# An antibody Fv against archaeal TATA-box-binding protein

The surface that this Fv covered on archaeal TATA-box-binding protein consisted of two helical stretches and the loops following them. It was largely acidic, with a tyrosine, an isoleucine and arginines among the carboxylates. Structures and binding outcomes alike were predicted, with no affinity measurements behind them.

Target sequence: MVEDDDIEIQNVVASATFNQRLPLDRIAIYLENTEYEPEQFPGLVYRLENPKAAALLFGSGKVVCTGTKSPEQAKEATHKIIDELREADVEIDTKPDVTVQNIVASSQLEGTLNQKQ

Starting Fv: VH: DVQLQESGPSLVKPSQTLSLTCSVTGDSVKSQRWSWIRKFPGNRLEYMGFVNSKGVTKYNPSLKSRISITRDTSKNQYYLDLNSVTTEDTATYYCANKYLTYWGQGTLVTVSA VL: DIVLTQSPATLSVTPGNSVSLSCRASQSRKSQLHWYQQKSHESPRLLIKYVDQLESGIPSRFSGSGSGTDFTLSINSVETEDFGMYFCQQQYNLLRTFGGGTKLEIK

Predicted structure:
Amino acid sequence: MVEDDDIEIQNVVASATFNQRLPLDRIAIYLENTEYEPEQFPGLVYRLENPKAAALLFGSGKVVCTGTKSPEQAKEATHKIIDELREADVEIDTKPDVTVQNIVASSQLEGTLNQKQ
Amino acid sequence: DVQLQESGPSLVKPSQTLSLTCSVTGDSVKSQRWSWIRKFPGNRLEYMGFVNSKGVTKYNPSLKSRISITRDTSKNQYYLDLNSVTTEDTATYYCANKYLTYWGQGTLVTVSA
Amino acid sequence: DIVLTQSPATLSVTPGNSVSLSCRASQSRKSQLHWYQQKSHESPRLLIKYVDQLESGIPSRFSGSGSGTDFTLSINSVETEDFGMYFCQQQYNLLRTFGGGTKLEIK
């Protein structure tokens, strides 16, 4: 039997779009925890630790954030990414709308199934 | 929490190289960008430059030919070298993290004959 | 080079009164303007980041505002612990510059 308090959110995917291009080459040089290989993949991967998350940044201004455990953490991670872009001298004139795109959840049953009550 | 501590000589003669160490605890030198800042007599602050997690450096143009910032990730330290000092380099020197939210206590370096 | 000009150089205030400190940039800034406090024998302390965002742990009597070239740090109801130096700081091309500072002292 599964109870609501046993449900665990595994992953939240959120996205945001800035109304500007992102200078991925500059971001890759000056922002920590980034990987950018445009010949293999057009996005820049940025890894955040608190909350733990991974972000994909595209030259178009699109940002996809994944790996957080709640919609609230996804929004928090997105705001921290905005601050990090500002630290790399990317001027962000407006805050983007952050949209939760997907939530992956799981649940575990107690004991083993042959002992199930 | 991050703690930073400057160490090095308090007196340096003109034309010598000023060398300082910043010891970092509570975080890895490899994990972010680390800065040097100095405060002159009269309370003027000057940002000197940084070294980041990828070893990239950027220096205040006024110091570019004289300054070097390096790091040793095995000792969790980073360093300032300032060549060919003059009395105008007398200041309190601070190390700081990326956001300039954690600062060392500062070390006064006097440049005098 | 971007120059930050702070005024006044010294501001005398009776505790309980409110004050505003000015920072003028030589070029327009959008979001890369921050405020620091430095008390005697202490290292600088971040108060306000990105013009108007209060740093965690900083009392709400501090606030920031401004745009373009003109920026203001406001302290509502100054307390005795607030006396000291105040600096604005900007970032451009990953390097930072500081204003000349305002000394806040007891009247």

Numbering is sequential along each chain. Binder residues are marked heavy or light, and unmarked residues belong to the target. Each candidate was built on the best design so far and compared with it.

## Light p.Gln53Pro

Light Gln53, in CDR-L2, only grazed Arg86. Substituting proline was predicted to leave binding about the same, and the change was not kept. Proline made no steady target contact, but there had probably been little to lose.

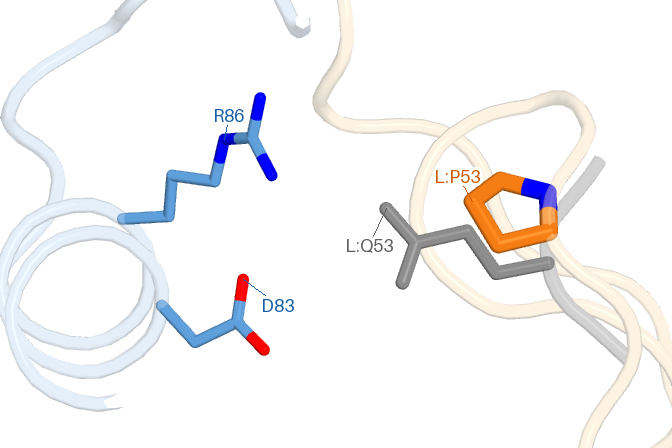
Light p.Gln53Pro beside Asp83 and Arg86, with the old side chain gray, the new one orange and target residues blue. Each close-up shows one of several predicted models, with close polar atoms joined by dashes; the text goes by what most predictions agree on, which may be fewer bonds.

## Heavy p.Asn52Ser

In CDR-H2, heavy Asn52 hydrogen-bonded to the Ile29 backbone. Serine was computed to be roughly neutral and was not adopted. It hardly reached Ile29, and nearby packing against Glu32 diminished. Either the hydrogen bond mattered little or new light-chain contacts with Glu91 compensated.

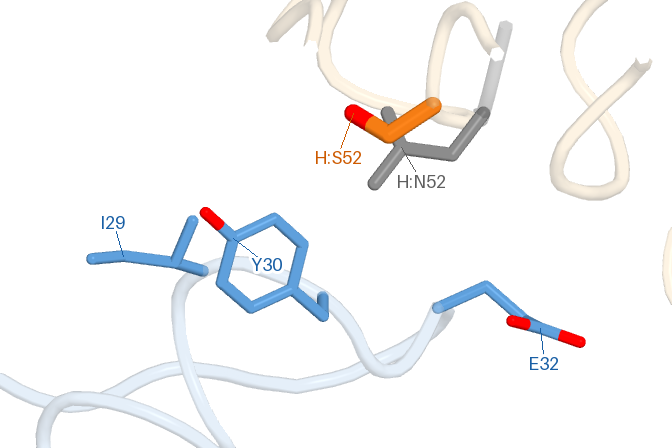
Heavy p.Asn52Ser with Ile29, Tyr30 and Glu32.

## Light p.Tyr50Phe

Light Tyr50, in CDR-L2, lay against Arg86 and hydrogen-bonded to Glu87. Removing its hydroxyl was predicted to strengthen binding, making this the best design so far. Phenylalanine packed against both Asp83 and Arg86, while light Arg29 gained a salt bridge to Glu91. Freed of its hydrogen bond, the ring may have settled better against the helix.

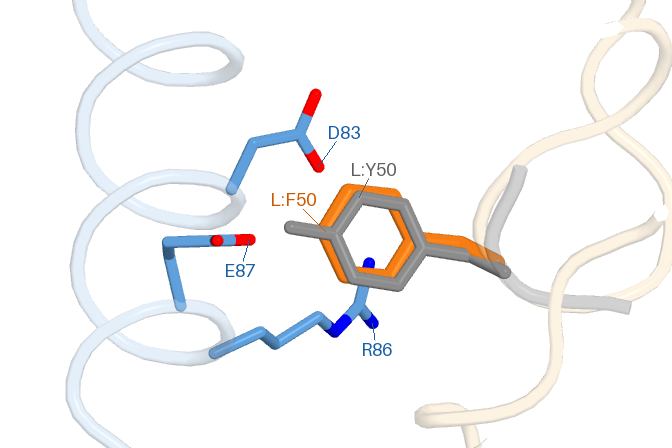
Light p.Tyr50Phe with Asp83, Arg86 and Glu87.

## Heavy p.Phe50Val

Heavy Phe50, in CDR-H2, rested against Tyr30. Valine was computed to be unfavorable, so phenylalanine stayed. The smaller residue had no steady target contact, and light Leu94 lost its packing on Ala88 and Asp89. Valine was probably too short to replace the contact between the two rings.

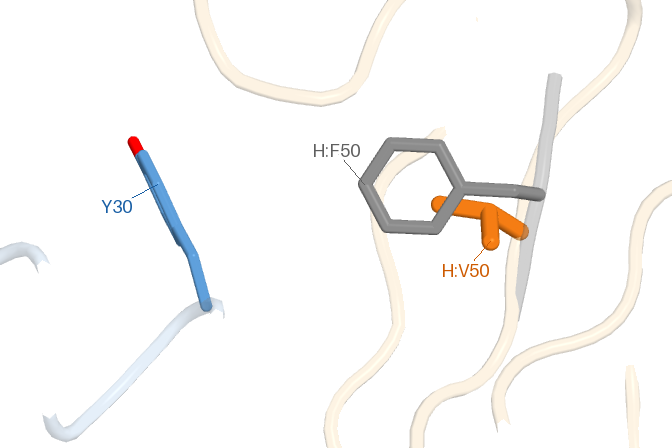
Heavy p.Phe50Val beside Tyr30.

## Light p.Phe50Thr/p.Tyr92Phe

Light Phe50 covered Asp83 and Arg86, whereas light Tyr92, in CDR-L3, just brushed Asp89. Together the changes made little difference to predicted binding and were not retained. Threonine lost steady contact with the target, and light Phe92 remained marginal. The contacts did not explain why losing the ring's packing was tolerated.

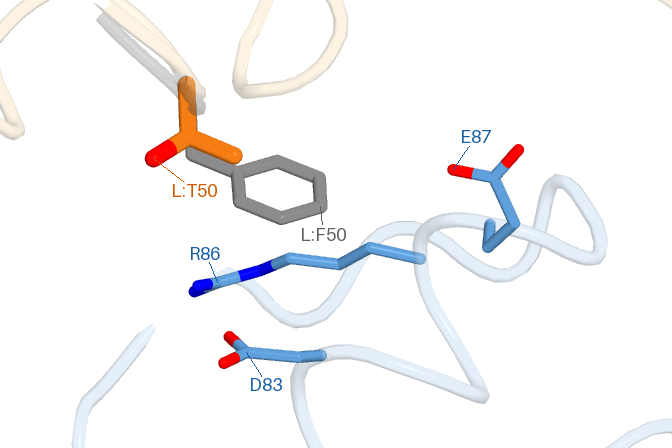
Light p.Phe50Thr with Asp83, Arg86 and Glu87.

## Heavy p.Phe50Ile

This candidate put isoleucine in place of the heavy Phe50 ring that met Tyr30. It was predicted to weaken binding greatly and was discarded. The complex could not be modelled with confidence, leaving no contacts to interpret. Taken with valine, this suggested that a beta-branched aliphatic residue was a poor substitute for the ring.

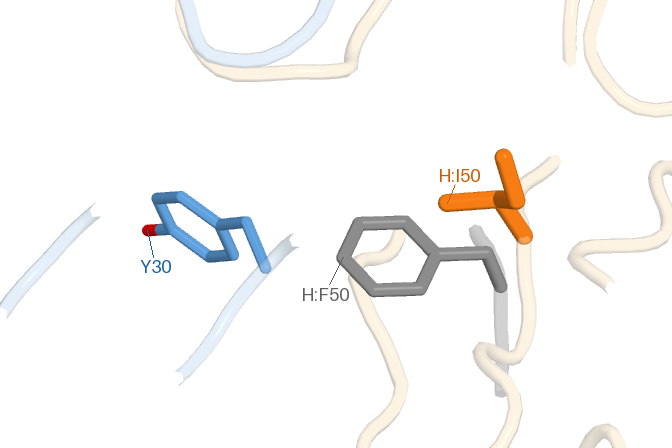
Heavy p.Phe50Ile beside Tyr30.

## Light p.Gln91Met

Light Gln91, in CDR-L3, hydrogen-bonded to the Glu87 backbone. The change to methionine was computed to be favorable and joined light Phe50 in the best design so far. Methionine packed against Glu87 and Asp89. Its flexible, nonpolar chain probably fitted along their carbon atoms while sparing the cost of stripping water from an amide.

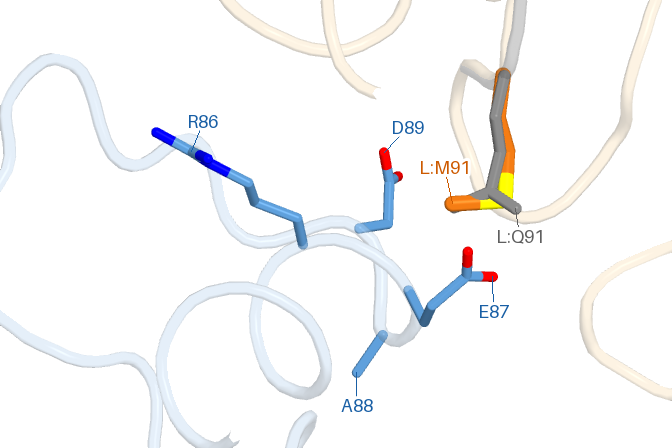
Light p.Gln91Met with Arg86, Glu87, Ala88 and Asp89.

## Light p.Arg29Lys

By this point light Arg29, in CDR-L1, made only glancing contact with Glu91. Lysine left predicted binding essentially unchanged, and arginine stayed. The lysine formed a salt bridge with Glu91, but such a pair at the edge of an interface may gain little over being solvated.

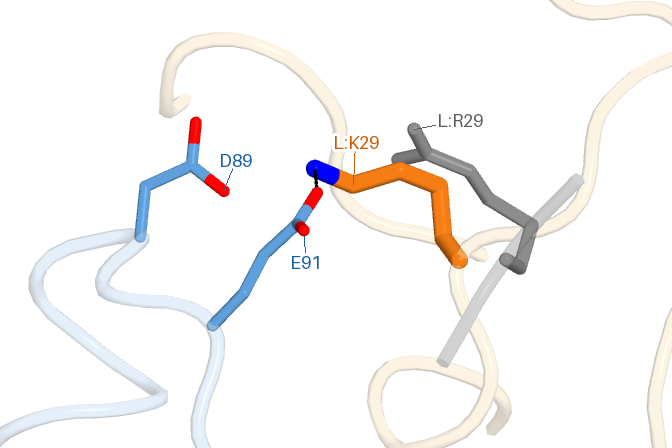
Light p.Arg29Lys near Asp89 and Glu91.

## Light p.Arg96Thr

Light Arg96, in CDR-L3, formed a salt bridge with Glu87. Threonine was predicted to weaken binding and was rejected. It made no steady target contact, and heavy Gln32 and heavy Arg33 lost contacts with Glu32. Glu87, surrounded by both chains, likely needed this countercharge.

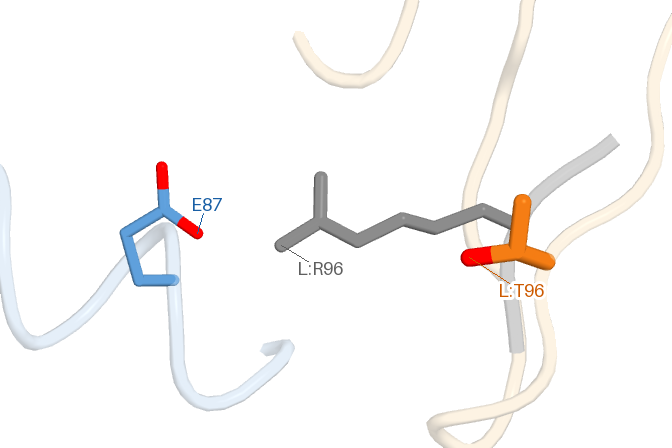
Light p.Arg96Thr beside Glu87.

## Heavy p.Tyr99His

In CDR-H3, heavy Tyr99 hydrogen-bonded to Glu84 and packed against Glu84 and Glu87. Histidine was computed to be unfavorable, so tyrosine remained. The hydrogen bond and the Glu87 contact survived, but the packing on Glu84 did not, suggesting that the larger ring's coverage mattered.

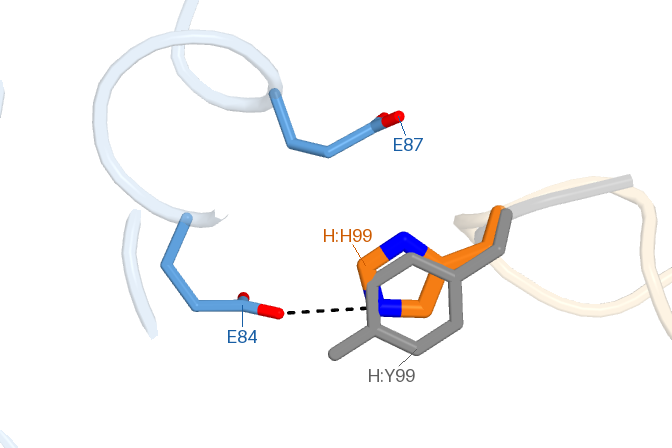
Heavy p.Tyr99His with Glu84 and Glu87.

## Heavy p.Asn52Ile/p.Lys58Met

Both changes fell in CDR-H2, where heavy Asn52 bonded to the Ile29 backbone and heavy Lys58 skimmed Tyr30. The pair was predicted to weaken binding sharply and was dropped. Isoleucine packed on Tyr30, and methionine had no steady contact. Glu32 gained hydrogen bonds from heavy Ser53 but lost its salt bridge to heavy Lys98. That rearrangement may have been costly, though neither change could be blamed alone.

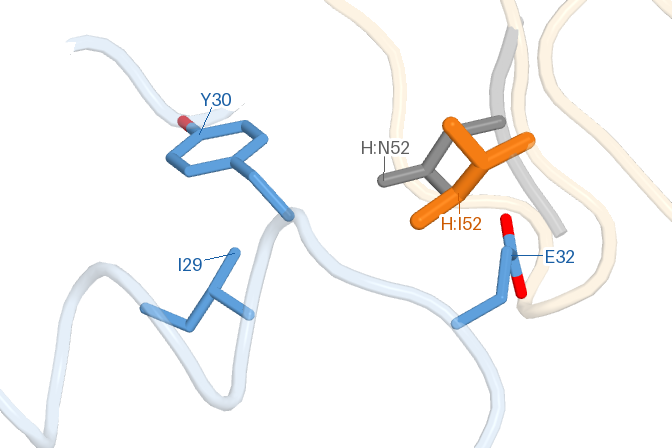
Heavy p.Asn52Ile with Ile29, Tyr30 and Glu32.

## Light p.Phe50Leu

Light Phe50 now lay across Asp83, Arg86 and Glu87. With leucine, binding was predicted to weaken, and the ring was retained. Leucine scarcely touched Arg86, and light Lys30 and light Ser31 also lost packing. A flat ring may have suited this surface better, although threonine had been tolerated in an earlier background alongside another change.

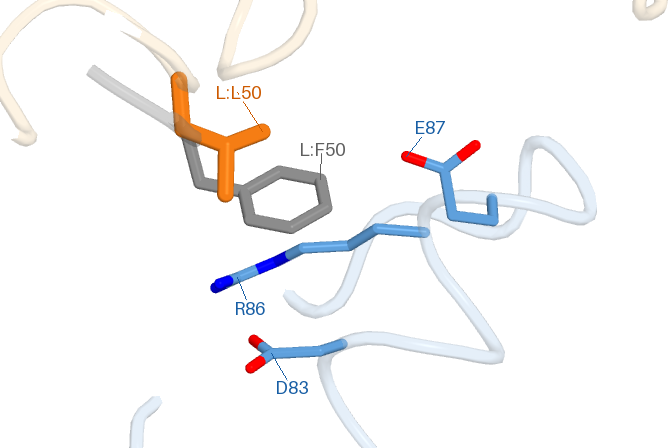
Light p.Phe50Leu with Asp83, Arg86 and Glu87.

## Heavy p.Lys98Ser

Heavy Lys98, in CDR-H3, packed against Glu32 and Glu87 and formed salt bridges with Glu32 and Glu84. Serine was computed to be strongly unfavorable and was not kept. Only a faint contact with Glu87 remained. The likely cost was the loss of a long, positive side chain linking the target's two acidic stretches.

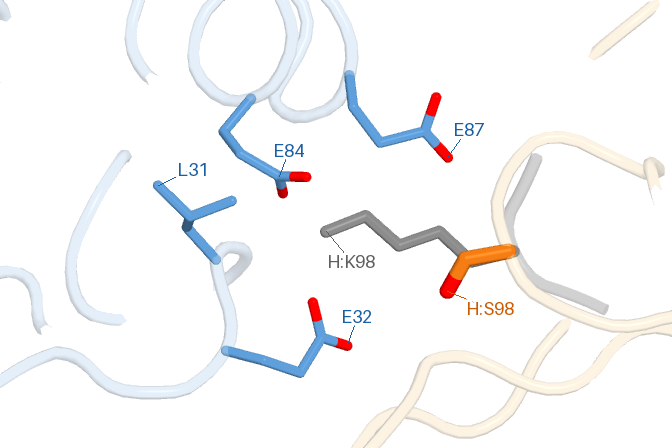
Heavy p.Lys98Ser with Leu31, Glu32, Glu84 and Glu87.

## Light p.Leu94Ala

Light Leu94, in CDR-L3, nestled against Tyr30, Ala88 and Asp89, with a backbone hydrogen bond to Asp89. Shortening it to alanine was predicted to weaken binding greatly, so leucine stayed. Alanine kept only the Tyr30 contact. Leucine's bulk probably both filled this partly nonpolar spot and positioned the backbone for its hydrogen bond.

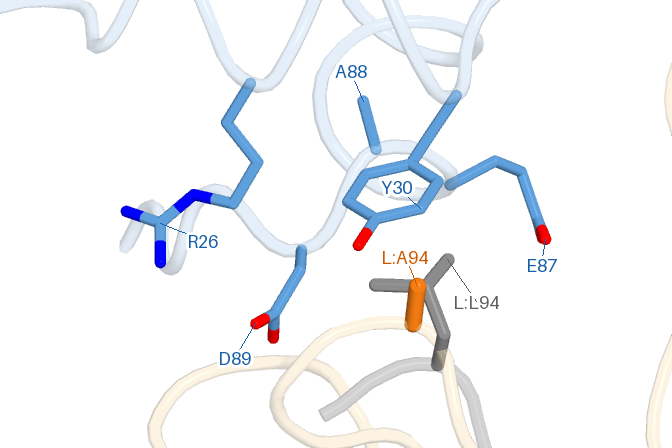
Light p.Leu94Ala with Arg26, Tyr30, Ala88 and Asp89.

## Light p.Leu94Trp

Tryptophan was next placed at light Leu94, against the same Tyr30, Ala88 and Asp89. This change was computed to be highly unfavorable and was set aside. No reliable binding arrangement emerged. The indole may have been too large, which together with alanine pointed to a narrow size preference.

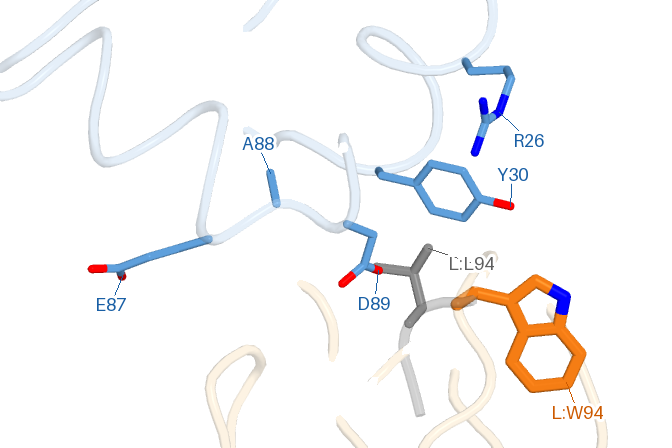
Light p.Leu94Trp with Arg26, Tyr30, Ala88 and Asp89.

## Light p.Lys30Tyr

Light Lys30, in CDR-L1, packed on Glu91 and Asp93 and formed a salt bridge with the latter. Tyrosine was computed to be about neutral and was not carried forward. It kept both packing contacts without the salt bridge, so charge seemed dispensable here.

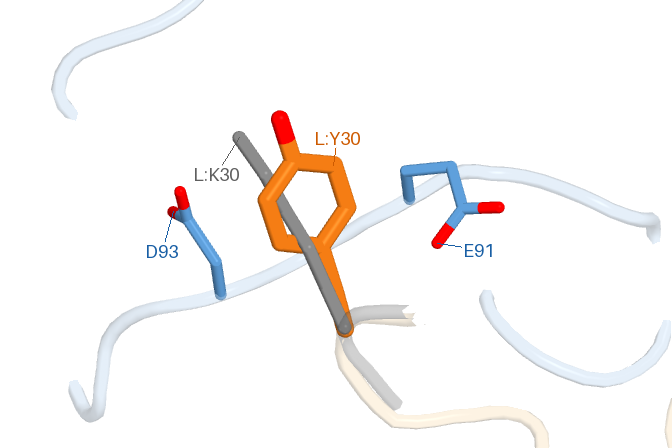
Light p.Lys30Tyr with Glu91 and Asp93.

## Heavy p.Gln32Asn / light p.Gln53Arg

Heavy Gln32, in CDR-H1, packed on Glu32, and light Gln53 now hydrogen-bonded to Asp83. The combination was predicted to strengthen binding and became the best design so far. Asparagine hardly touched Glu32, while the new arginine formed a salt bridge with Asp83 despite lying near the like-charged Arg86. Heavy Arg33 switched its salt bridge from Glu87 to Glu32. Better charge pairing was a plausible cause, but neither change was tested alone.

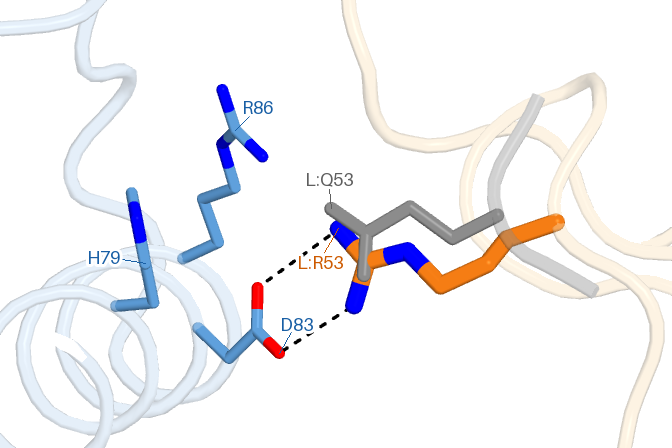
Light p.Gln53Arg with His79, Asp83 and Arg86.

## Heavy p.Lys98Arg / light p.Phe50Pro

Heavy Lys98 bridged Glu32 and Glu84 and packed on Glu32 and Glu87, while light Phe50 lay on Asp83 and Arg86. Changing both was computed to be markedly unfavorable, and neither change was kept. Arginine preserved both salt bridges but not the Glu32 packing. Proline only grazed Arg86, and light Ser31 lost its contacts with Arg86 and Glu91. Disturbance around the proline may have contributed, but the two effects could not be separated.

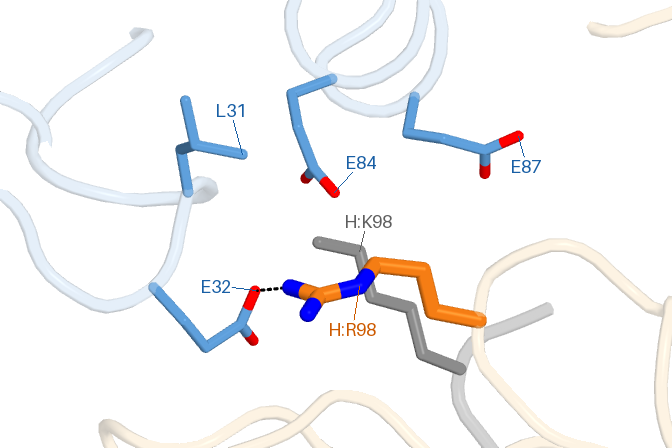
Heavy p.Lys98Arg with Leu31, Glu32, Glu84 and Glu87.

## The resulting design and what the target wanted

The best design overall carried heavy p.Gln32Asn and light p.Tyr50Phe/p.Gln53Arg/p.Gln91Met. It was predicted to bind far more strongly than the starting Fv, through a confidently modelled interface.

Final Fv: VH: DVQLQESGPSLVKPSQTLSLTCSVTGDSVKSNRWSWIRKFPGNRLEYMGFVNSKGVTKYNPSLKSRISITRDTSKNQYYLDLNSVTTEDTATYYCANKYLTYWGQGTLVTVSA VL: DIVLTQSPATLSVTPGNSVSLSCRASQSRKSQLHWYQQKSHESPRLLIKFVDRLESGIPSRFSGSGSGTDFTLSINSVETEDFGMYFCQQMYNLLRTFGGGTKLEIK

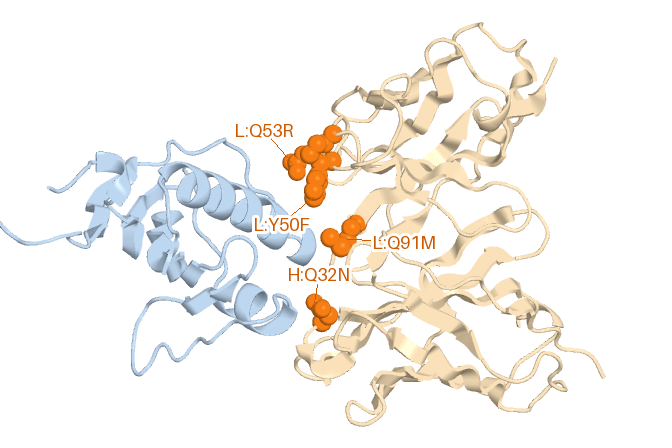
The whole final complex, with the target pale blue, the binder pale orange and side chains that differ from the start as orange spheres.

The predictions favored long, positive side chains at the acidic center: lysine at heavy 98 between Glu32 and Glu84, and arginine at light 96 against Glu87. Around these they favored close packing, with phenylalanine at heavy 50 on Tyr30, tyrosine at heavy 99 over Glu84 and Glu87, and leucine at light 94 between Tyr30, Ala88 and Asp89.

Even on this charged surface, nonpolar packing could outdo a hydrogen bond in the models, as with phenylalanine at light 50 and methionine at light 91. Arginine at light 53, facing Asp83, was favored in combination with asparagine at heavy 32. Salt bridges from light 29 and light 30 to the outlying Glu91 and Asp93 seemed to matter little.

The predictions argued against short, neutral replacements for the central charges, smaller or branched substitutes for the rings at heavy 50 and heavy 99, leucine at light 50, and anything much smaller or larger than leucine at light 94.